# Fitting a minibinder to a PIN domain

A phenylalanine sits on one of the target's helices, its aromatic ring part of a surface where leucines and methionines mingle with charged side chains. The target is a predicted nucleic acid-binding protein from Balneolaceae that contains a PIN domain, and its partner here is a helical minibinder of 67 residues.

Target sequence: MAPKLLLDVNVCLDVLLDRKPFVSHSGKIFELGEEGKVALFISGLSFDTLFYVMRPQMGAKKSTDLLKLMLKHIAVAPVNQSVVSKALNANWKDLEDALQYYAALEQGCDFLISRNHTDFKTRELDKIKVLPPIQFLEESFNQK

Starting binder: MLTQEEKFAIVGEIDEILARLAYARGLGDMELIQASVESPKLVKEYGYDRDPEEMARLILEDYLANR

Predicted complex (target, then binder):
């Protein structure tokens, strides 16, 4: 019933590093996930990027603690053999974006949420929409 | 002069208190995450030698005022 959203790592970073002005919309999406109004996912590979960026700012312990807390409300989309194979065969310039996209497809996500949504080379037959946080909130939850 | 590790440890102590205060106020995990990401900045701004419970209260009130 609840729509399934894969979050681009940069959407997560907006919240975890308080990146203004983006944090307000990304933070609302986190809250909707905690409230059960959406089902949130993040690629397993994104945790490496999250920790790499967070650790210099707040230290290893706090970075780990915040990620554990986030994981109570956000599920992991696996990056298995099938996802990797599809991402490599897609020939995108940004392999990380391709991995997120195909992980979202394999997980059956309805949306991929990214501020760089135009960088995702969606195919017409794919049943996923890629859009930024503000557009998702406006279109799906009529946020003002 | 405090090392970066000592600064992180001070912020960590404050964050433990912040979590207890936030949950006592009925805040959820995502609200705690959002409040606590500001802890290093606010501790740096107000000083590392402030009473940890006082500092945690300041961080929580700042979050509540600005959310």
């Amino acid at each position: 019933m609840a729509p399934k959203l894969l979050l681009d790592v940069n959407v997560c970073l907006d919240v975890l590093l308080d990146r203004k002005p983006f944090v307000s919309h990304s933070g609302k999406i986190f809250e909707l996930g905690e409230e059960g109004k959406v089902a949130l996912f993040i690629s397993g590979l994104s945790f490496d990027t999250l920790f790499y960026v967070m650790r210099p700012q707040m230290g290893a312990k706090k970075s780990t603690d915040l990620l554990k807390l986030m994981l109570k409300h956000i599920a992991v989309a696996p990056v298995n053999q099938s996802v990797v194979s599809k991402a490599l065969n897609a020939n995108w310039k940004d392999l990380e974006d391709a991995l997120q996209y195909y992980a979202a497809l394999e997980q059956g996500c309805d949306f991929l949420i990214s501020r760089n949504h135009t960088d995702f080379k969606t195919r017409e037959l794919d049943k996923i929409k890629v859009l930024p946080p503000i557009q998702f909130l406006e279109e799906s939850f009529n946020q003002k | 002069m405090l090392t970066q590790e000592e600064k992180f440890a001070i912020v960590g102590e404050i964050d433990e208190i912040l979590a207890r205060l936030a949950y006592a106020r009925g805040l959820g995990d995502m609200e705690l995450i959002q409040a606590s990401v500001e802890s290093p900045k606010l501790v740096k701004e107000y000083g590392y030698d402030r009473d940890p419970e006082e500092m945690a209260r300041l961080i929580l009130e700042d979050y509540l005022a600005n959310r």

All structures and effects on binding described here come from computation, with no experimental measurement behind them. Every edit is to the binder, and each design is made from and compared with the baseline, the best design so far.

## 1. Met30 to His and Val37 to Arg

What happens when these two residues of the second helix become polar? Predicted binding is greatly reduced, and the binder cannot be placed reliably. Met30 lay against the target's Phe30, Glu34, His73 and Ile74, while Val37 touched target Leu16. Both edits put polar groups beside hydrophobic ones, so either could be responsible.

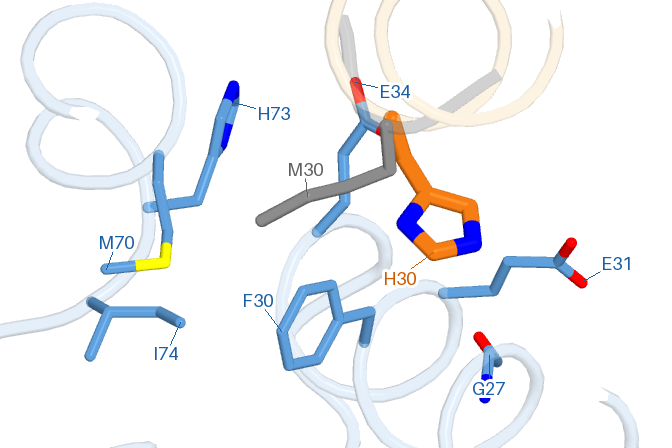
Met30 to His, overlaid on the baseline pose near target Phe30, Glu34 and His73, with the old side chain gray, the new one orange and target residues blue. These views use one predicted model apiece and draw its polar contacts as dashes; the text counts only contacts that most of the models share.

## 2. Gly28 to Ala

What does a methyl group do in the loop before the second helix? Predicted binding is unchanged. Glycine only grazes target Glu34, and alanine does the same, so the added carbon seems to find little to do. The baseline keeps Gly28.

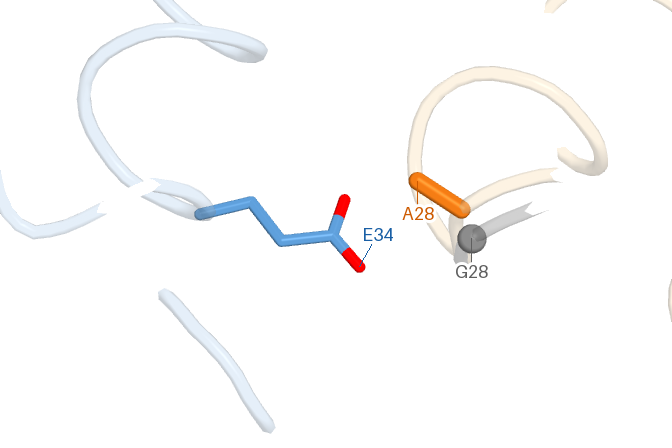
Gly28 to Ala, beside target Glu34.

## 3. Phe8 to Arg

How does arginine compare with an aromatic ring on the first helix? The design is a poorer predicted binder. Phe8 rested on the target's Gln57, Met58 and Gly59, whereas arginine merely brushes Arg55, Met58 and Gly59. A flat, nonpolar ring probably covers this patch better than a flexible, charged chain. Contacts also shift along the second helix, where binder Met30 leaves target His73.

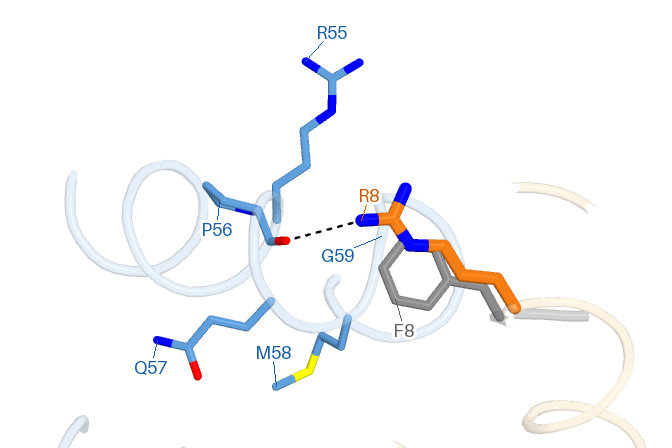
Phe8 to Arg, with target Arg55 through Gly59.

## 4. Met30 to Asn

What follows from a short amide at this position in the second helix? The edit is computed to be highly unfavorable, and no dependable pose emerges. Asparagine has neither the reach nor the nonpolar character that methionine brought to target Phe30 and Ile74. Because the edit stands alone, we can infer that the modelled interface depends heavily on this side chain.

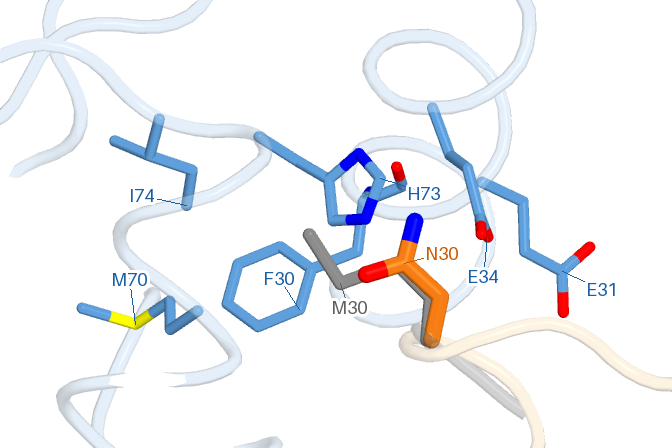
Met30 to Asn, overlaid on the baseline pose near target Phe30, Met70, His73 and Ile74.

## 5. Phe8 to Thr

Does a small, uncharged residue behave differently from arginine on the first helix? Threonine, too, is predicted to weaken binding. It makes no lasting contact with the target, leaving the patch from Gln57 to Gly59 without its ring. Binder Met30 also loses its contacts with target Glu34 and His73. Since charged and neutral replacements both fall short, the missing aromatic surface is the likely common cause.

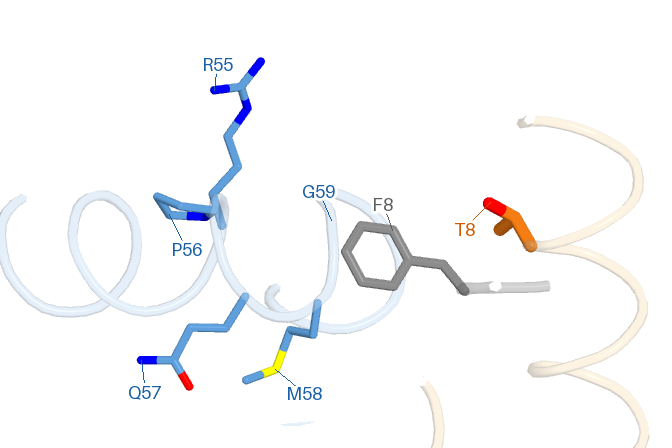
Phe8 to Thr, with target Gln57, Met58 and Gly59.

## 6. Met30 to Arg and Glu38 to Asp

What comes of pairing a long, basic residue with a shortened acid on the second helix? This is a much poorer predicted binder, with no trustworthy placement on the target. Arginine has methionine's reach, but it brings a charge to the site beside target Phe30, even if Glu31 and Glu34 offer acidic partners. Asp38 retains the negative charge that Glu38 held near target Asp18. Design 4 makes position 30 the likelier cause, though the edits are not separated here.

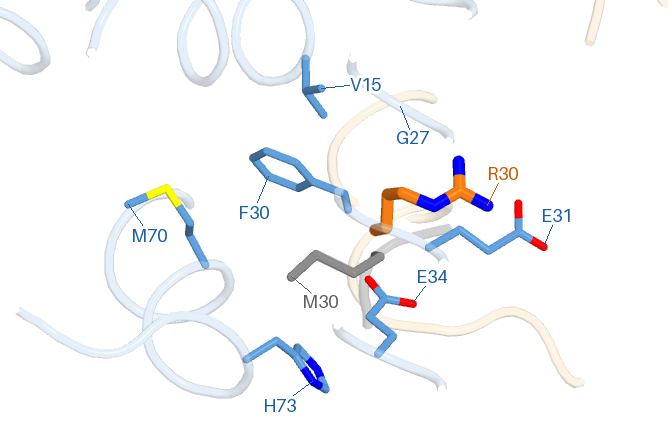
Met30 to Arg, among target Phe30, Glu31, Glu34 and His73.

## 7. Asp29 to Ser and Val37 to Phe

How does the second helix respond to losing an acid and gaining a ring? Predicted binding is sharply reduced. Ser29 keeps the hydrogen bonds to target Glu34 and His73 but cannot reproduce aspartate's salt bridge with Lys72. Phe37 meets target Asp18, whereas valine met Leu16.

Binder Met30 also loses contact with target Glu34, His73 and Ile74, and a new salt bridge from binder Glu16 to target Lys61 does not appear to compensate. The lost charge, the added bulk or both may be at work.

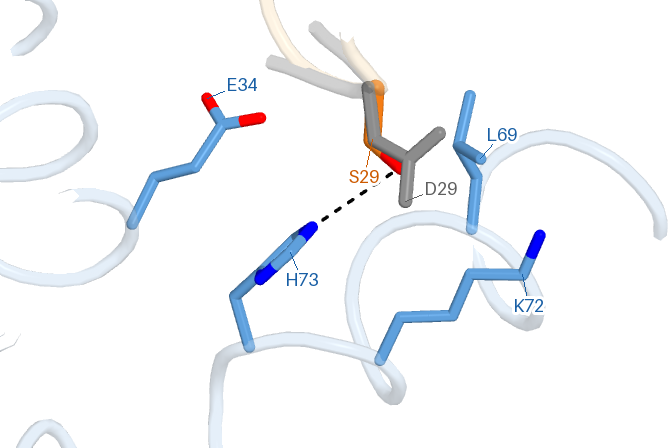
Asp29 to Ser, with target Glu34, Leu69, Lys72 and His73.

## 8. Ile33 to Leu

What difference does moving one branch of a side chain make in the second helix? The edit is predicted to strengthen binding. Isoleucine touched the target's Leu69 and Met70, while leucine touches Leu16 and Met70. Binder Met30 gives up target Ile74 and picks up Glu31 and Leu69, and binder Ser36 adds a hydrogen bond to target Lys62. Leucine, which branches farther from the backbone, may let the helix settle more comfortably on this hydrophobic surface. Leu33 enters the baseline.

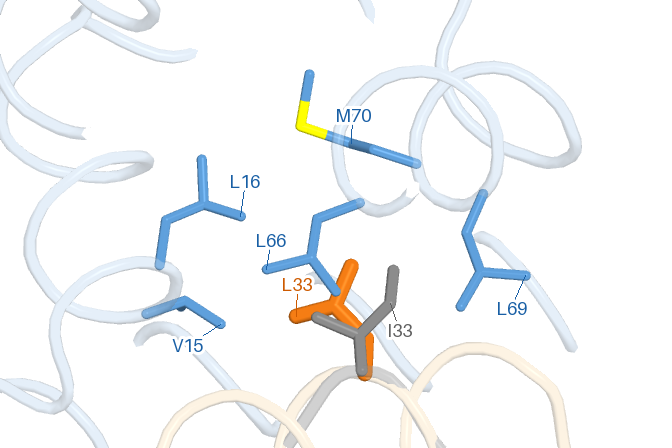
Ile33 to Leu, among target Leu16, Leu66, Leu69 and Met70.

## 9. Asp29 to Lys

What does reversing the charge near the start of the second helix do? It is computed to be very unfavorable, leaving the binder's position uncertain. Asp29 sat close to the like charge of target Glu34, but it also formed a salt bridge with Lys72 and a hydrogen bond with His73. Lysine would face Lys72 with another positive charge. Together with design 7, this suggests that pairing with Lys72 matters more than avoiding Glu34.

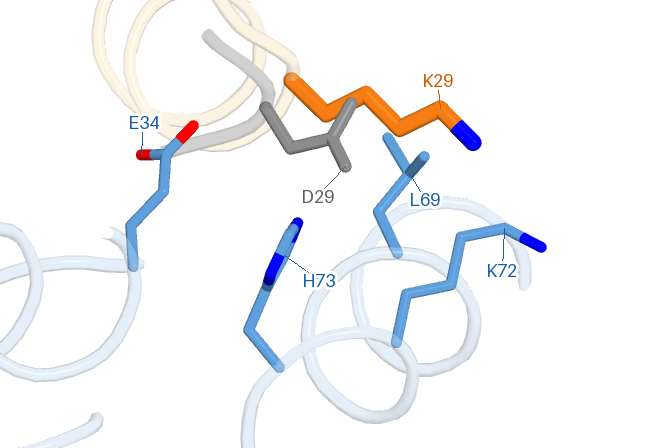
Asp29 to Lys, with target Glu34, Lys72 and His73.

## 10. Gln34 to Arg and Leu42 to Ile

How do a new positive charge and a leucine isomer fare together on the second helix? The result is a better predicted binder. Gln34 made a hydrogen bond to target Glu31, and arginine forms a salt bridge with that acid while lying against Gly27. Binder Ser39 also gains a hydrogen bond to target Lys62. Position 42 makes no consistent target contact before or after, so arginine offers the more obvious explanation, but neither edit is tested alone. Both are carried forward.

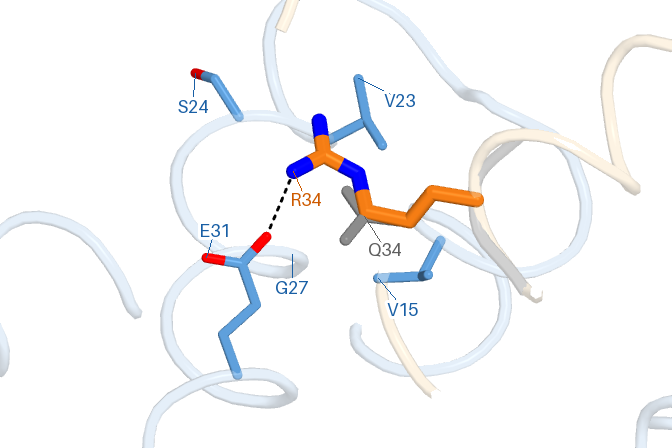
Gln34 to Arg, near target Gly27 and Glu31.

## 11. Ser39 to Gly

What is this serine on the second helix worth? Without it, predicted binding is about the same. Its hydrogen bond to target Lys62 disappears, and glycine supplies no steady contact in its place. The bond may add little because water can serve either partner about as well. Ser39 stays in the baseline.

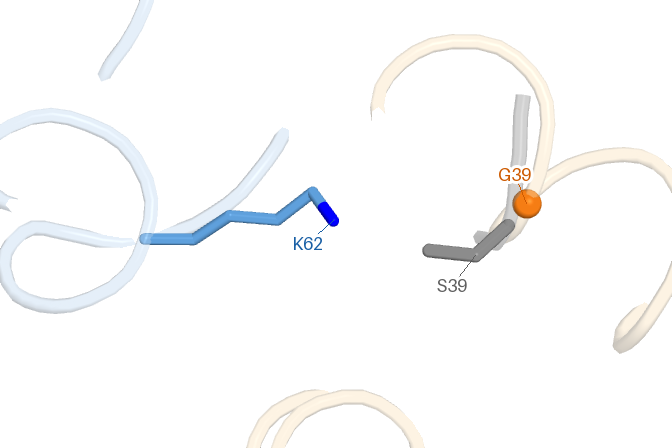
Ser39 to Gly, beside target Lys62.

## 12. Glu38 to Ile

What happens when an acid on the second helix becomes hydrophobic? Predicted binding is improved. Glu38 held its negative charge close to Asp18, in a target loop. Isoleucine keeps the contact without the charge, so relief of repulsion is a plausible reason. The gain comes even though binder Arg34 loses its salt bridge with target Glu31 and binder Ser36 loses a hydrogen bond to target Lys62. Ile38 joins the baseline.

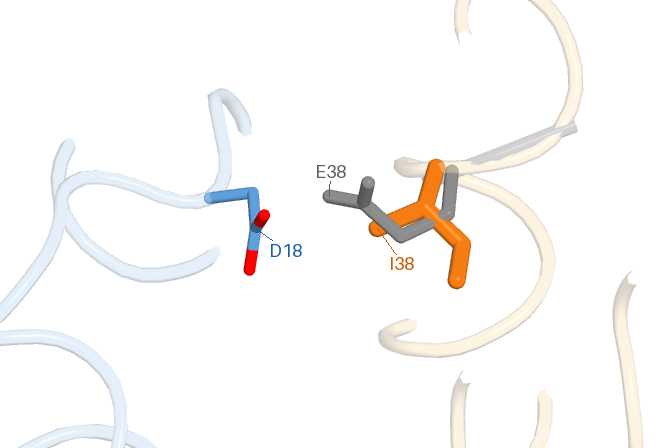
Glu38 to Ile, beside target Asp18.

## 13. Met30 to His and Ser39 to Gln

How does the updated second helix take this pair of edits? They are predicted to weaken binding greatly, and the pose becomes unreliable. Met30 was nestled among the target's Phe30, Glu31, Glu34, Leu69 and His73, while Ser39 bonded to Lys62. Removing the serine mattered little in design 11, which points toward the rigid, polar histidine, although glutamine could have a cost of its own.

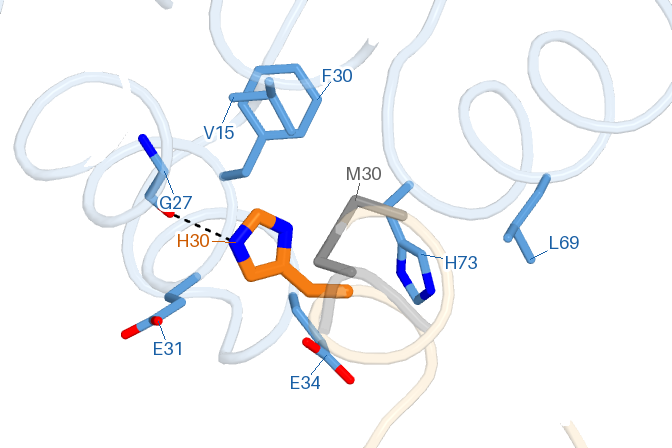
Met30 to His, among target Phe30, Glu31, Glu34, Leu69 and His73.

## 14. Leu33 to Gln and Ser39 to Gly

What do an amide and a glycine do together in the second helix? Predicted binding is heavily reduced, with no well-defined complex. Leu33 lay against target Leu16 and Met70, nonpolar side chains that offer glutamine's amide little hydrogen bonding. Gly39 again removes the bond to target Lys62, but that was neutral on an earlier baseline, so Gln33 probably accounts for most of the loss.

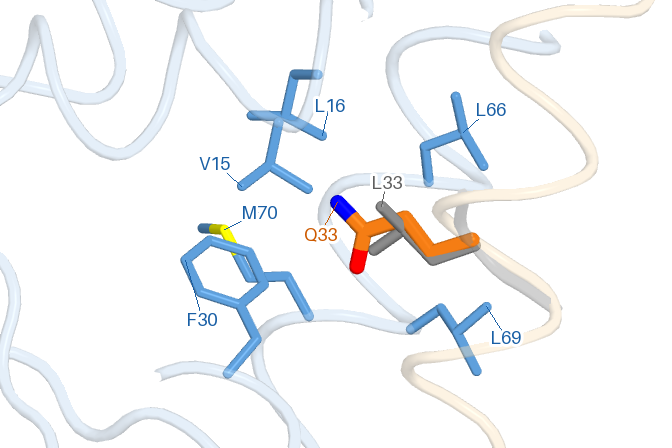
Leu33 to Gln, overlaid on the baseline pose near target Leu16, Leu69 and Met70.

## 15. Val37 to Thr

What changes when a hydroxyl replaces a methyl group at this spot on the second helix? The edit is computed to be neutral. Valine touches the target's Leu16, Leu17 and Asp18, while threonine keeps only Leu16. Their similar shapes may explain why the added polarity is tolerated. The baseline retains valine.

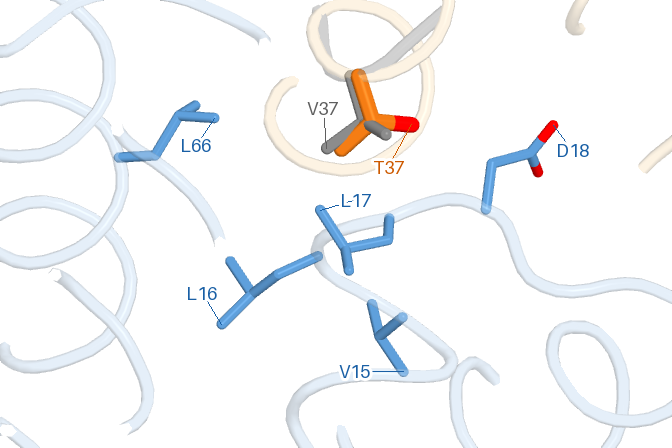
Val37 to Thr, with target Leu16, Leu17 and Asp18.

## 16. Val11 to Ile

Does an extra carbon on the first helix matter? Predicted binding is essentially unchanged. Both side chains only skim target Lys62, so the position appears too peripheral for this small addition to count. Val11 remains.

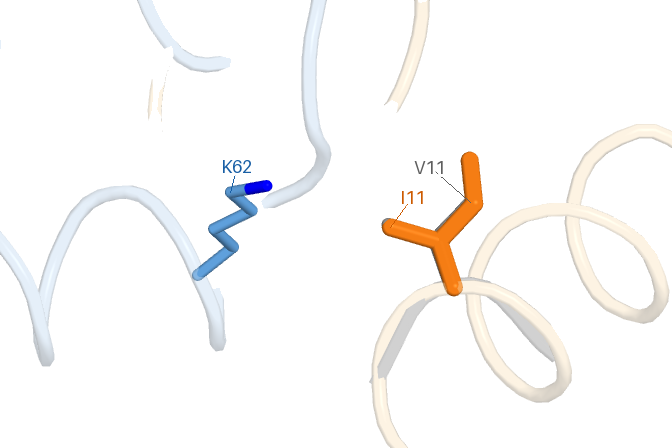
Val11 to Ile, beside target Lys62.

## 17. Leu33 to Ile and Val37 to Ala

What results from restoring isoleucine while trimming a neighbor on the second helix? The design is neither a better nor a poorer predicted binder. Ile33 returns to target Leu69 and Met70, leaving Leu16, and Ala37 keeps valine's contacts with target Leu16, Leu17 and Asp18. Binder Arg34 also regains its salt bridge with target Glu31. Leucine's earlier advantage may depend on its surroundings, or these changes may offset each other. Neither edit is kept.

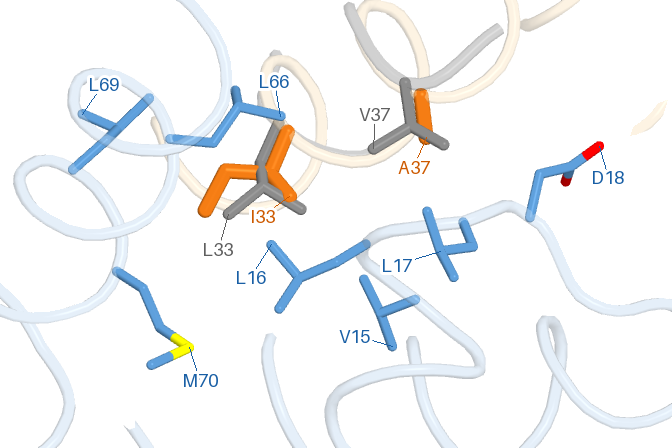
Leu33 to Ile and Val37 to Ala, with target Leu16, Leu17, Asp18, Leu69 and Met70.

## What this target wants from a binder

The best overall is design 12, a far better predicted binder than the start, with a confidently modelled interface. It carries Ile33 to Leu, Gln34 to Arg, Glu38 to Ile and Leu42 to Ile.

Final binder: MLTQEEKFAIVGEIDEILARLAYARGLGDMELLRASVISPKIVKEYGYDRDPEEMARLILEDYLANR

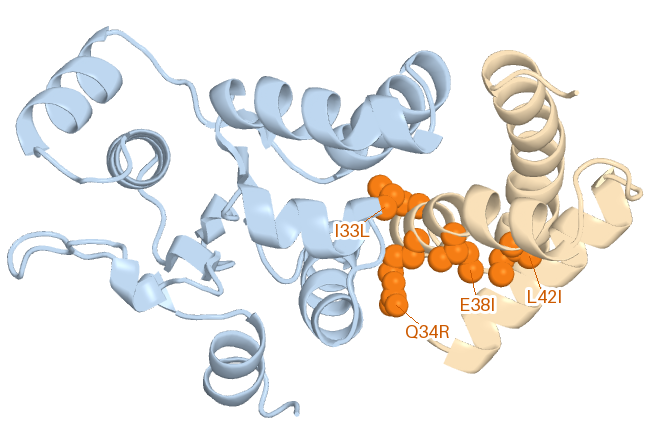
The whole final complex, with the target pale blue, the binder pale orange and side chains that differ from the start as orange spheres.

The predictions favor a nonpolar core on the binder's second helix, with methionine at position 30 beside target Phe30 and leucine or isoleucine at 33 against target Met70. On the first helix, they favor phenylalanine at 8, covering target Gln57 to Gly59. Binder position 37 accepts small residues such as valine, threonine or alanine. Arginine and phenylalanine there appear only in much poorer predicted binders, each alongside another edit.

Around that core, the predictions favor aspartate at binder position 29, facing target Lys72 and His73, and uncharged isoleucine at 38, beside target Asp18. Arg34 with Ile42 is favored as a pair, though the arginine's salt bridge is absent from the final model. Binder positions 11, 28 and 39 tolerate the small edits tried alone there. The choices to avoid, on these predictions, are polar replacements at 30 or 33, loss of the ring at 8, a positive charge at 29 and an acid at 38.